# Antibody changes against an AbrB/MazE/SpoVT family protein

Target, a bacterial protein with an AbrB/MazE/SpoVT family DNA-binding domain: MIDGSGRMEFDDVEVIRDANLILMCRVGTKVVAVPPLRMLPGTTIARMGDRGRLVLPREVALNLGLV

Starting antibody Fv: VH: QVQLQQWGAGLLKPSETLSLTCAVYGGSFSGYLWSWIRQPPGKGLEWIGEILPHIVLSYNPSLKSRVTMSVDTSKNQFSLKVSSVTAADTAVYFCARTDFEALAIDVWGKGTTVTVSS VL: QSVLTQPPSASGTPGQRVSISCSGSSSNIGAESVWWYQQLPGTAPKLLIFSNKKRPSGVPDRFSGSKSGTSASLAISGLRSEDEADYYCAAWDNILKMTVFGTGTKVTVL

Computed backbone of the complex, before any changes:
Amino acid sequence: MIDGSGRMEFDDVEVIRDANLILMCRVGTKVVAVPPLRMLPGTTIARMGDRGRLVLPREVALNLGLV
Amino acid sequence: QVQLQQWGAGLLKPSETLSLTCAVYGGSFSGYLWSWIRQPPGKGLEWIGEILPHIVLSYNPSLKSRVTMSVDTSKNQFSLKVSSVTAADTAVYFCARTDFEALAIDVWGKGTTVTVSS
Amino acid sequence: QSVLTQPPSASGTPGQRVSISCSGSSSNIGAESVWWYQQLPGTAPKLLIFSNKKRPSGVPDRFSGSKSGTSASLAISGLRSEDEADYYCAAWDNILKMTVFGTGTKVTVL
Repeated sequence: MIDGSGRMEFDDVEVIRDANLILMCRVGTKVVAVPPLRMLPGTTIARMGDRGRLVLPREVALNLGLV
Repeated sequence: QVQLQQWGAGLLKPSETLSLTCAVYGGSFSGYLWSWIRQPPGKGLEWIGEILPHIVLSYNPSLKSRVTMSVDTSKNQFSLKVSSVTAADTAVYFCARTDFEALAIDVWGKGTTVTVSS
Repeated sequence: QSVLTQPPSASGTPGQRVSISCSGSSSNIGAESVWWYQQLPGTAPKLLIFSNKKRPSGVPDRFSGSKSGTSASLAISGLRSEDEADYYCAAWDNILKMTVFGTGTKVTVL
């Protein structure tokens, strides 16, 4: 999940709610509130119902409890 | 064991700014959404808005021009301001926590009665 | 402004079953999970049902929830005097981007 660039990638992420300035995303067994402004290039999810890749700075992923 | 303690001025004149604060005890402040809900006397619940620390999320569209929410992470507190109050803003105001797993408000403060004189 | 419609009142005698309807739309109940809150007189609301039918720890199983289409229902079986309260449904509205509450139902135990 860490690629050595300070980035973390998560596959099979589902957007389950679009709450304006955040997306509520299911990542594995967790639901987290992800600000789209903190998503990095390579992210394929954008709106309610999307399923795909989420790329975050390592610090954001840690603060969200994804690692 | 998570407890929300809220306070603020209870009696206001028209055109004043309502200001309420909510402190979080016995649990994590981060990792949740925090919100304000109000209930006019004898009436139902009205959602005001929600906030994630360091990001302002959304406000009820009918109120958004007068509503500001803010966070003080060093004190585990979040606040509500409603500007230009009228008698229609008289209500009990609740702060609340939204659990990410349930996607529901699961913890409520005890409420603060705010009266705007007519 | 309420977006979800509930009957204003419901009543029953001890031991009876009382049901409360909640009518919404495709942007809220039709697309999102439903919650129910119990508000005892003079107190803050308490989460009673989430995810349409799940009960938090400490909520008796005589409270049950269901959802069909754009409507939801709360049922109280074995009605008791302590169930006399206001009940509100709630859901996220994915067009308004806000939580919407029902109009509220006052349950009276006769």

Antibody residues carry H: or L: for the heavy or light chain, and unprefixed residues belong to the target. Numbering is sequential along each chain. All structures and binding changes here are computational predictions, not observations.

The site lies mostly on strands, where hydrophobic Ile16, Ile22, Met24, Val31 and Ala33 accompany charged Arg17 and Asp18. At the start, H:Phe100 packs against Met24 and Ala33, H:Leu103 against Ile16, Arg17 and Met24, and H:Glu101 against Val31. H:Ile55 and H:Leu57 lie around Asn20, Leu21 and Ile22. L:Trp92 meets Arg17 and Ala19, while L:Lys97 forms a salt bridge with Asp18. Each step modifies the running best and is compared with it.

1. What follows from H:p.Ser28Pro, H:p.His54Asp and H:p.Phe100Pro, one in each heavy-chain CDR? Result: Predicted binding is reduced, and the starting design stays. Of these positions, only H:Phe100 has steady target contacts, with Met24 and Ala33. The variant cannot be placed reliably. Proline removes the aromatic ring and constrains the backbone, a plausible cause, though the other changes may contribute.

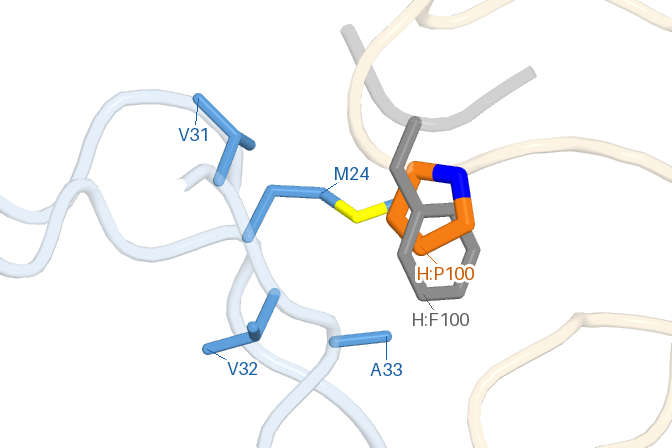
H:p.Phe100Pro beside Met24, Val31, Val32 and Ala33, with the old side chain gray, the new one orange and target residues blue. Dashes in these pictures mark polar contacts in a single prediction; the text goes by what most predictions agree on, which may be fewer bonds.

2. How does CDR-L3 respond to L:p.Trp92Asp with L:p.Lys97Tyr? Result: The pair is computed to be unfavorable and is dropped. No dependable pose emerges. Aspartate offers little of the surface that L:Trp92 lays against Arg17 and Ala19, and tyrosine cannot supply the charge that pairs L:Lys97 with Asp18. The loop also becomes more negative beside that acidic residue, which may add repulsion.

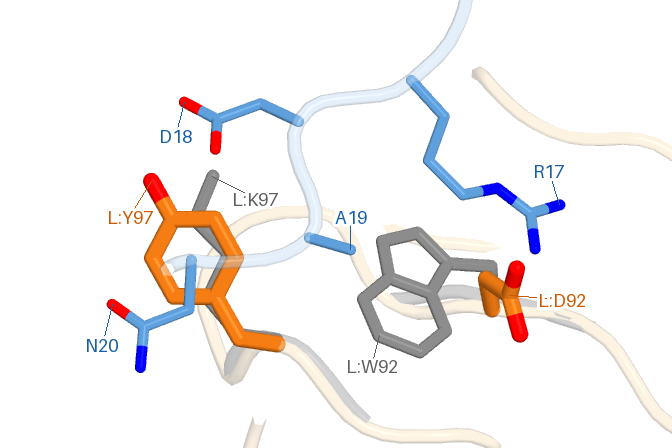
L:p.Trp92Asp and L:p.Lys97Tyr, overlaid on the earlier pose, with Arg17, Asp18, Ala19 and Asn20.

3. What happens with H:p.Ile55Asn in CDR-H2 and H:p.Leu103Pro in CDR-H3? Result: This variant is expected to be a weaker binder and is set aside. Beforehand, H:Ile55 contacts Leu21 and Pro35, and H:Leu103 covers Ile16, Arg17 and Met24. Afterward the pose is uncertain. A polar amide and a compact proline probably cover these largely nonpolar surfaces less well.

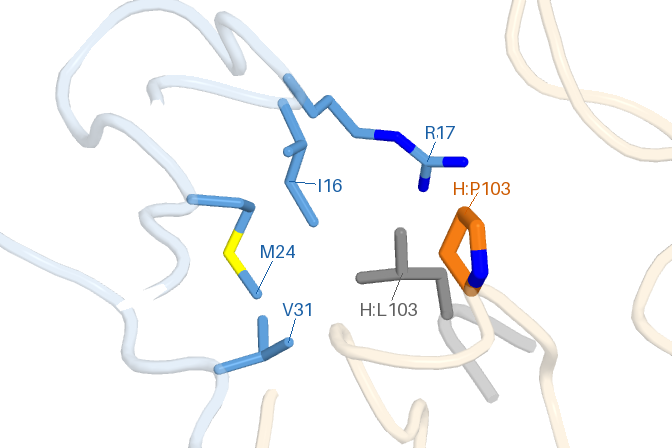
H:p.Leu103Pro, overlaid on the earlier pose, with Ile16, Arg17, Met24 and Val31.

4. How does H:p.Leu57Phe in CDR-H2 fare with H:p.Glu101Arg and H:p.Leu103Thr in CDR-H3? Result: Predicted binding is reduced, so the start remains the running best. The changes enlarge the side chain on Ile22, reverse the charge of a residue hydrogen-bonded to the Val31 backbone, and shorten the one against Ile16 and Met24. Any could matter, and there is no trustworthy pose to tell them apart.

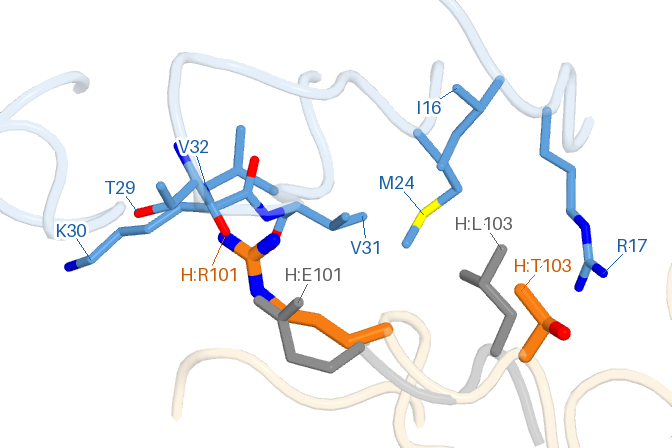
H:p.Glu101Arg and H:p.Leu103Thr, overlaid on the earlier pose, near Ile16, Arg17, Met24 and Val31.

5. What is the effect of H:p.Gly31Asn in CDR-H1 with L:p.Trp92Tyr in CDR-L3? Result: Predicted binding is improved, and both changes are carried forward. Position H:31 has no steady target contact before or after. L:Tyr92 keeps the packing against Arg17 but gives up Ala19. The smaller aromatic ring may fit more comfortably, although the contacts do not explain the gain and neither change is tested alone.

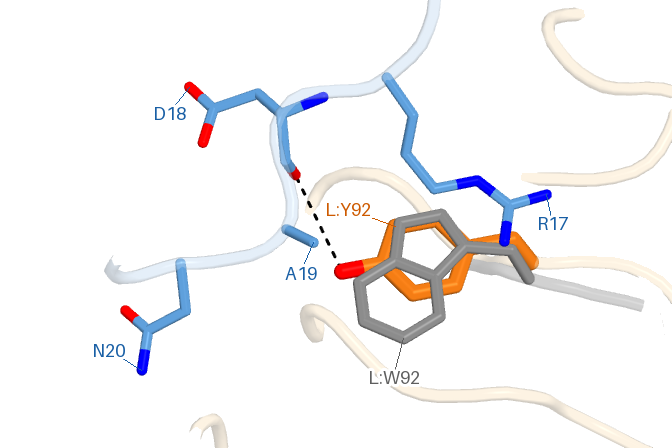
L:p.Trp92Tyr beside Arg17, Asp18, Ala19 and Asn20.

6. What comes of H:p.Ser30Arg in CDR-H1, H:p.Ile55Leu in CDR-H2 and L:p.Ala31Ile in CDR-L1? Result: The set is computed to be favorable and becomes the running best. In the step 5 design, H:Ile55 no longer holds a steady contact, whereas H:Leu55 now rests on Leu21. Position H:30 stays off the target, and L:31 only grazes Met48 either way. Leucine branches farther from the backbone and may reach Leu21 better, but the credit belongs to the set.

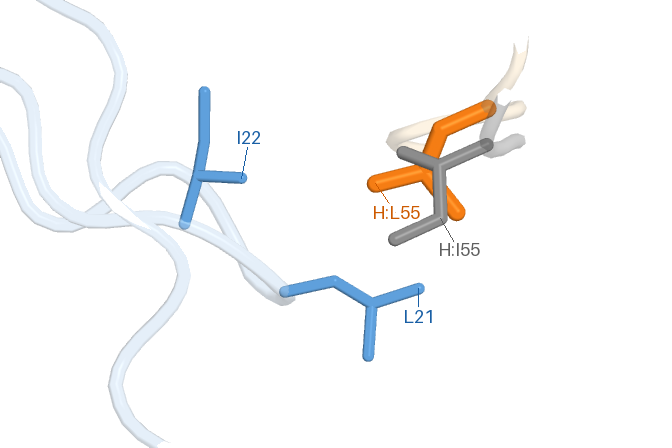
H:p.Ile55Leu beside Leu21 and Ile22.

7. How do H:p.Pro53Asn in CDR-H2 and L:p.Glu32Gln in CDR-L1 affect the design? Result: It is expected to be a stronger binder, and both changes are kept. The salt bridge from L:Glu32 to Arg17 gives way to packing of L:Gln32 against Met48. L:Tyr92 gains contact with Asp18, while L:Lys97 loses a hydrogen bond to that residue's backbone. A neutral amide may suit the methionine, and removing proline may relax CDR-H2, though H:53 makes no steady contact in either form.

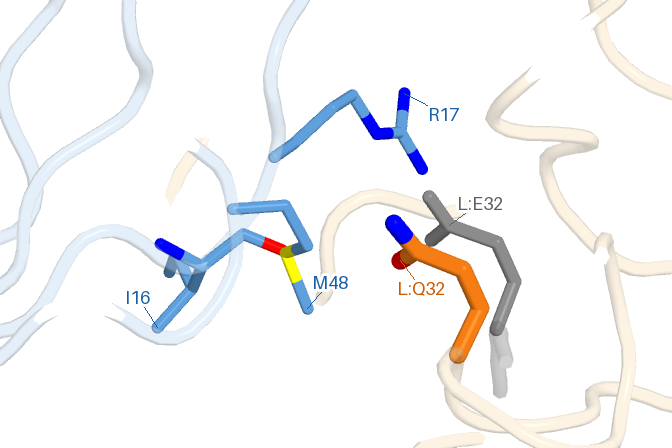
L:p.Glu32Gln with Ile16, Arg17 and Met48.

8. What happens when H:p.Leu57Phe is paired with L:p.Lys97His? Result: Predicted binding is greatly reduced, and the step 7 design stays. There, H:Leu57 packs against Ile22 and makes a backbone hydrogen bond to Asn20, while L:Lys97 pairs with Asp18. The variant has no reliable placement. Histidine, shorter and mostly neutral, probably gives up the salt bridge, and phenylalanine may crowd Ile22.

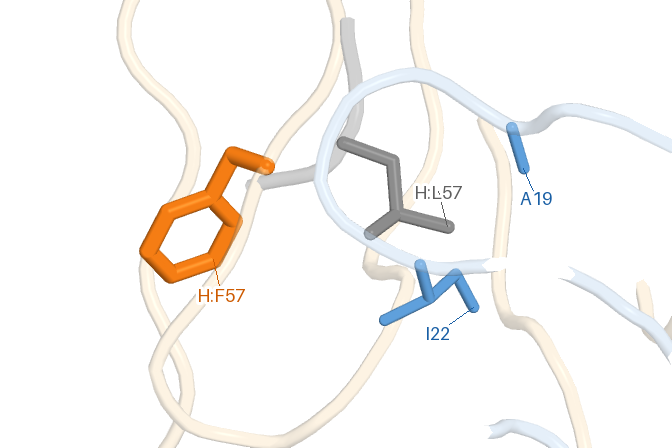
H:p.Leu57Phe, overlaid on the earlier pose, with Ala19 and Ile22.

9. What do H:p.Glu101Ala in CDR-H3 and L:p.Asn94Leu in CDR-L3 do together? Result: They are computed to be strongly unfavorable and are discarded. In the running best, H:Glu101 merely brushes Val31, and L:Asn94 lightly touches Asp18 and Met48. Such slight contacts do not explain the large loss or the variant's uncertain pose. These polar residues may help shape their loops.

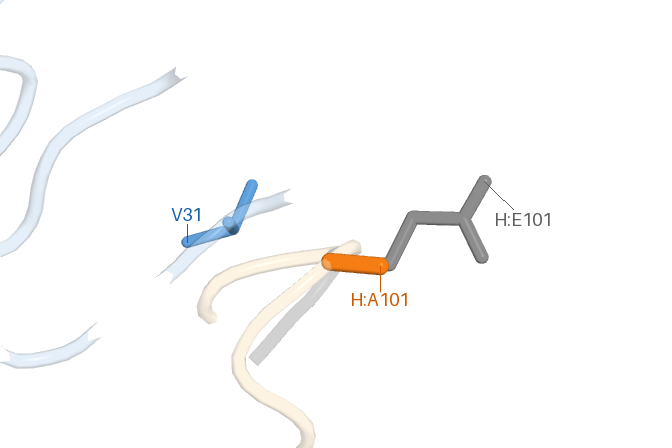
H:p.Glu101Ala, overlaid on the earlier pose, beside Val31.

10. What if H:p.Leu55Ile and L:p.Tyr92Trp restore two starting residues? Result: The variant is expected to be a much weaker binder and is not kept. H:Ile55 skims Asn20 instead of packing against Leu21. L:Trp92 retains Arg17 but loses tyrosine's packing and hydrogen bond at Asp18. The H:Leu57 bond to Asn20 and the H:Phe100 contact with Val32 also go, while H:Glu50 gains a salt bridge to Arg17 and L:Lys97 a bond to the Asp18 backbone. This supports the leucine and tyrosine as a pair without separating their effects.

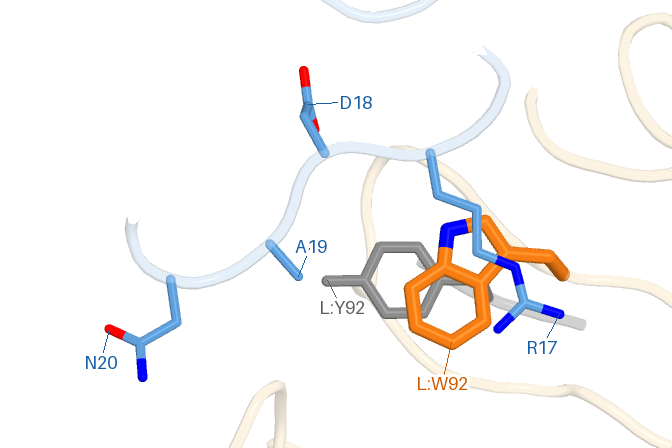
L:p.Tyr92Trp beside Arg17, Asp18, Ala19 and Asn20.

11. How do H:p.Leu33Glu in CDR-H1 and L:p.Ile31Trp in CDR-L1 fare? Result: Predicted binding is sharply reduced, leaving the running best in place. H:Leu33 has only marginal contact with Arg17, as does L:Ile31 with Met48, so lost contacts explain little. The variant's pose is unresolved. Glutamate might pair with arginine, but burying its charge could be costly, and tryptophan may be too bulky.

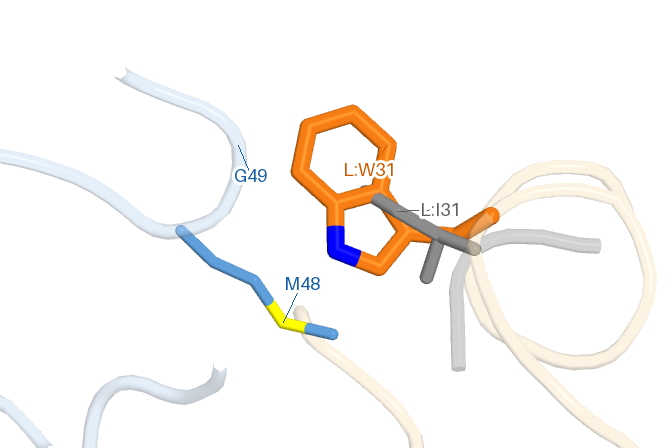
L:p.Ile31Trp beside Met48 and Gly49.

12. What follows from L:p.Tyr92Met and L:p.Asn94Phe, both in CDR-L3? Result: The combination is computed to be highly unfavorable and is dropped. L:Tyr92 lies against Arg17 and Asp18 and hydrogen-bonds to the Asp18 backbone, with L:Asn94 at the fringe of Asp18 and Met48. No convincing pose is found afterward. Replacing both with purely hydrophobic side chains may suit this charged patch poorly.

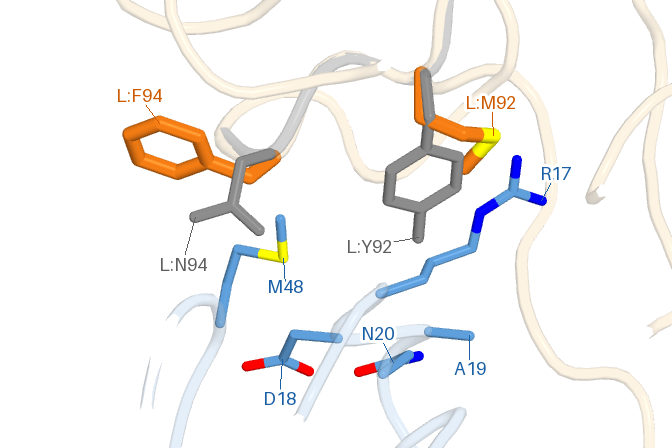
L:p.Tyr92Met and L:p.Asn94Phe, overlaid on the earlier pose, near Arg17, Asp18 and Met48.

13. What does H:p.Leu52Gln in CDR-H2 do alongside L:p.Tyr92His? Result: A much weaker binder is expected, so neither change is kept. L:His92 preserves tyrosine's contacts and adds Ala19, but H:Gln52 leaves Ile22 and only grazes Ala33. The pose shifts, with H:Leu55 losing Leu21 and H:Leu57 losing Asn20 and Ile22. H:Val56 picks up Ile22, and L:Gln32 and L:Asn94 bond to the backbones of Ile16 and Asp18, respectively. These gains apparently cannot replace the former CDR-H2 packing.

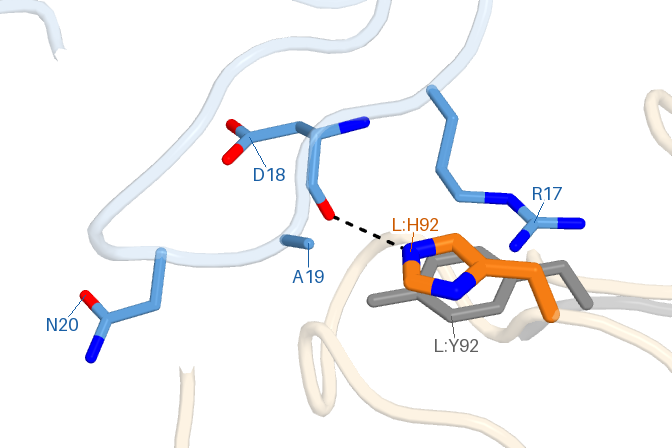
L:p.Tyr92His beside Arg17, Asp18, Ala19 and Asn20.

14. What is the outcome of H:p.Leu55Trp with H:p.Leu103Glu? Result: Predicted binding is greatly reduced, and the running best stands. H:Trp55 contacts Pro35 in place of Leu21. H:Glu103 keeps Ile16 and forms a salt bridge with Arg26, but loses Met24 and Arg17, including the backbone hydrogen bond. Elsewhere, H:Glu50 pairs with Arg17, H:Glu101 meets Val31 and L:Asn94 meets Met48, while L:Tyr92 loses its packing against Asp18. New salt bridges seem a poor exchange for the leucines' fit.

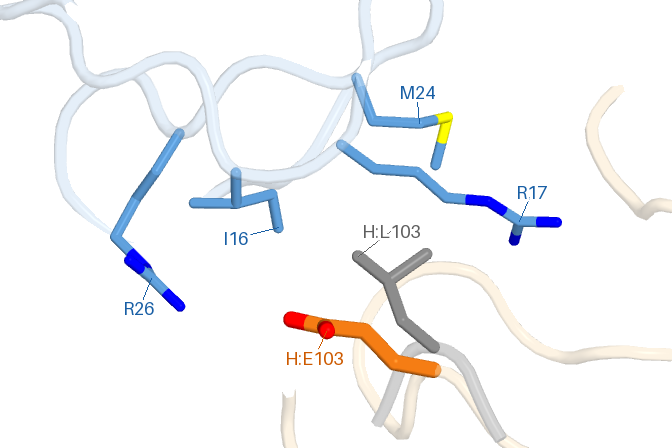
H:p.Leu103Glu with Ile16, Arg17, Met24 and Arg26.

15. How does the design respond to H:p.Phe100Tyr, H:p.Leu103Glu and L:p.Tyr92Ile? Result: Together they are computed to be very unfavorable and are left behind. In the running best, H:Phe100 spans Met24, Val31, Val32 and Ala33, and H:Leu103 shares Met24. A hydroxyl and a carboxylate would probably be costly to bury there, while isoleucine removes the ring beside Arg17 and Asp18. No dependable pose is available to check these ideas.

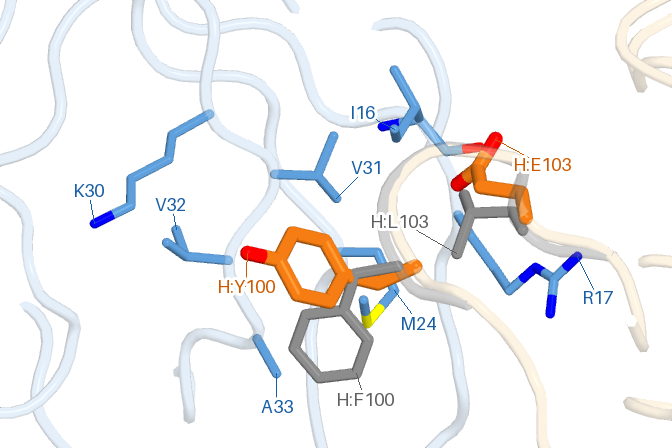
H:p.Phe100Tyr and H:p.Leu103Glu, overlaid on the earlier pose, near Ile16, Arg17, Met24, Val31 and Ala33.

16. What happens with H:p.Leu55Asp and L:p.Tyr92Ala? Result: This design is expected to be a far weaker binder and is set aside. Its placement is uncertain. Aspartate puts a charge where leucine meets nonpolar Leu21, and alanine removes most of the side chain lying against Arg17 and Asp18. Both chains plausibly lose packing at once.

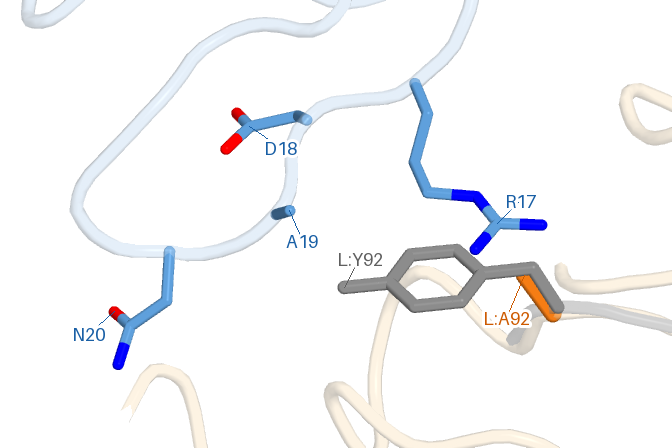
L:p.Tyr92Ala, overlaid on the earlier pose, with Arg17, Asp18, Ala19 and Asn20.

17. What comes of H:p.Asp99Pro and H:p.Phe100Pro in CDR-H3, with L:p.Ser33Asp in CDR-L1? Result: Predicted binding is severely reduced, and the changes are dropped. Neither H:Asp99 nor L:Ser33 contacts the target steadily, but H:Phe100 covers Met24 and Val31 through Ala33. The variant settles into no clear pose. Consecutive prolines may distort the loop, in addition to removing its aromatic contact.

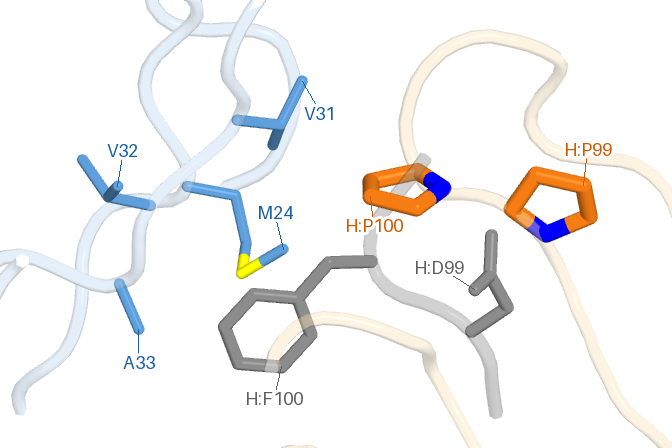
H:p.Phe100Pro and H:p.Asp99Pro with Met24, Val31, Val32 and Ala33.

18. What is the effect of H:p.Leu57Val, H:p.Phe100Pro and L:p.Tyr92Glu? Result: The set is computed to be strongly unfavorable, and the running best is retained. Valine shortens the reach toward Ile22, proline removes the ring over Met24, and glutamate brings negative charge near Asp18. The complex cannot be modelled with confidence, possibly because several parts of the interface are disturbed together.

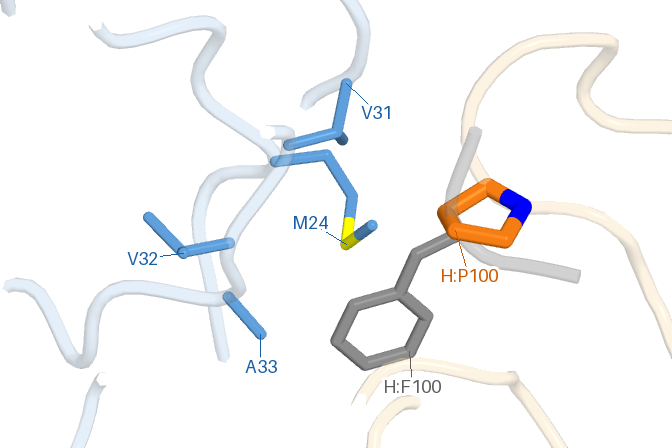
H:p.Phe100Pro beside Met24, Val31, Val32 and Ala33.

The overall best is the step 7 design: VH: QVQLQQWGAGLLKPSETLSLTCAVYGGSFRNYLWSWIRQPPGKGLEWIGEILNHLVLSYNPSLKSRVTMSVDTSKNQFSLKVSSVTAADTAVYFCARTDFEALAIDVWGKGTTVTVSS VL: QSVLTQPPSASGTPGQRVSISCSGSSSNIGIQSVWWYQQLPGTAPKLLIFSNKKRPSGVPDRFSGSKSGTSASLAISGLRSEDEADYYCAAYDNILKMTVFGTGTKVTVL

It carries H:p.Ser30Arg, H:p.Gly31Asn, H:p.Pro53Asn, H:p.Ile55Leu, L:p.Ala31Ile, L:p.Glu32Gln and L:p.Trp92Tyr. Its predicted binding is greatly improved over the start, and its interface is modelled with moderate confidence.

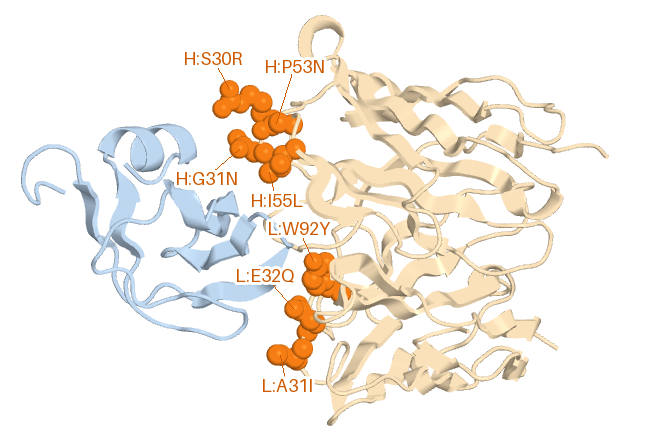
The whole final complex, with the target pale blue, the antibody pale orange and side chains that differ from the start as orange spheres.

For this target, the predictions favor well-fitted hydrophobic side chains from the heavy chain. H:Phe100 covers Met24 and Val31 through Ala33, and H:Leu103 covers Ile16, Arg17 and Met24. H:Leu52 and H:Leu57 meet Ile22, while H:Leu55 meets Leu21. Backbone hydrogen bonds link H:Leu57 to Asn20 and H:Leu103 to Arg17. From the light chain, they favor aromatic and polar residues: L:Tyr92 against Arg17 and Asp18, L:Trp35 against Arg17, positive L:Lys97 opposite Asp18, and neutral L:Gln32 beside Met48.

Because every step combines changes, these individual preferences are inferences. The predictions argue against proline in CDR-H3, polar or charged replacements for the interface leucines, bulkier rings at H:55 or H:57, non-aromatic residues at L:92, and loss of the charge at L:97. They favor preserving the hydrophobic packing over trading it for new salt bridges or hydrogen bonds.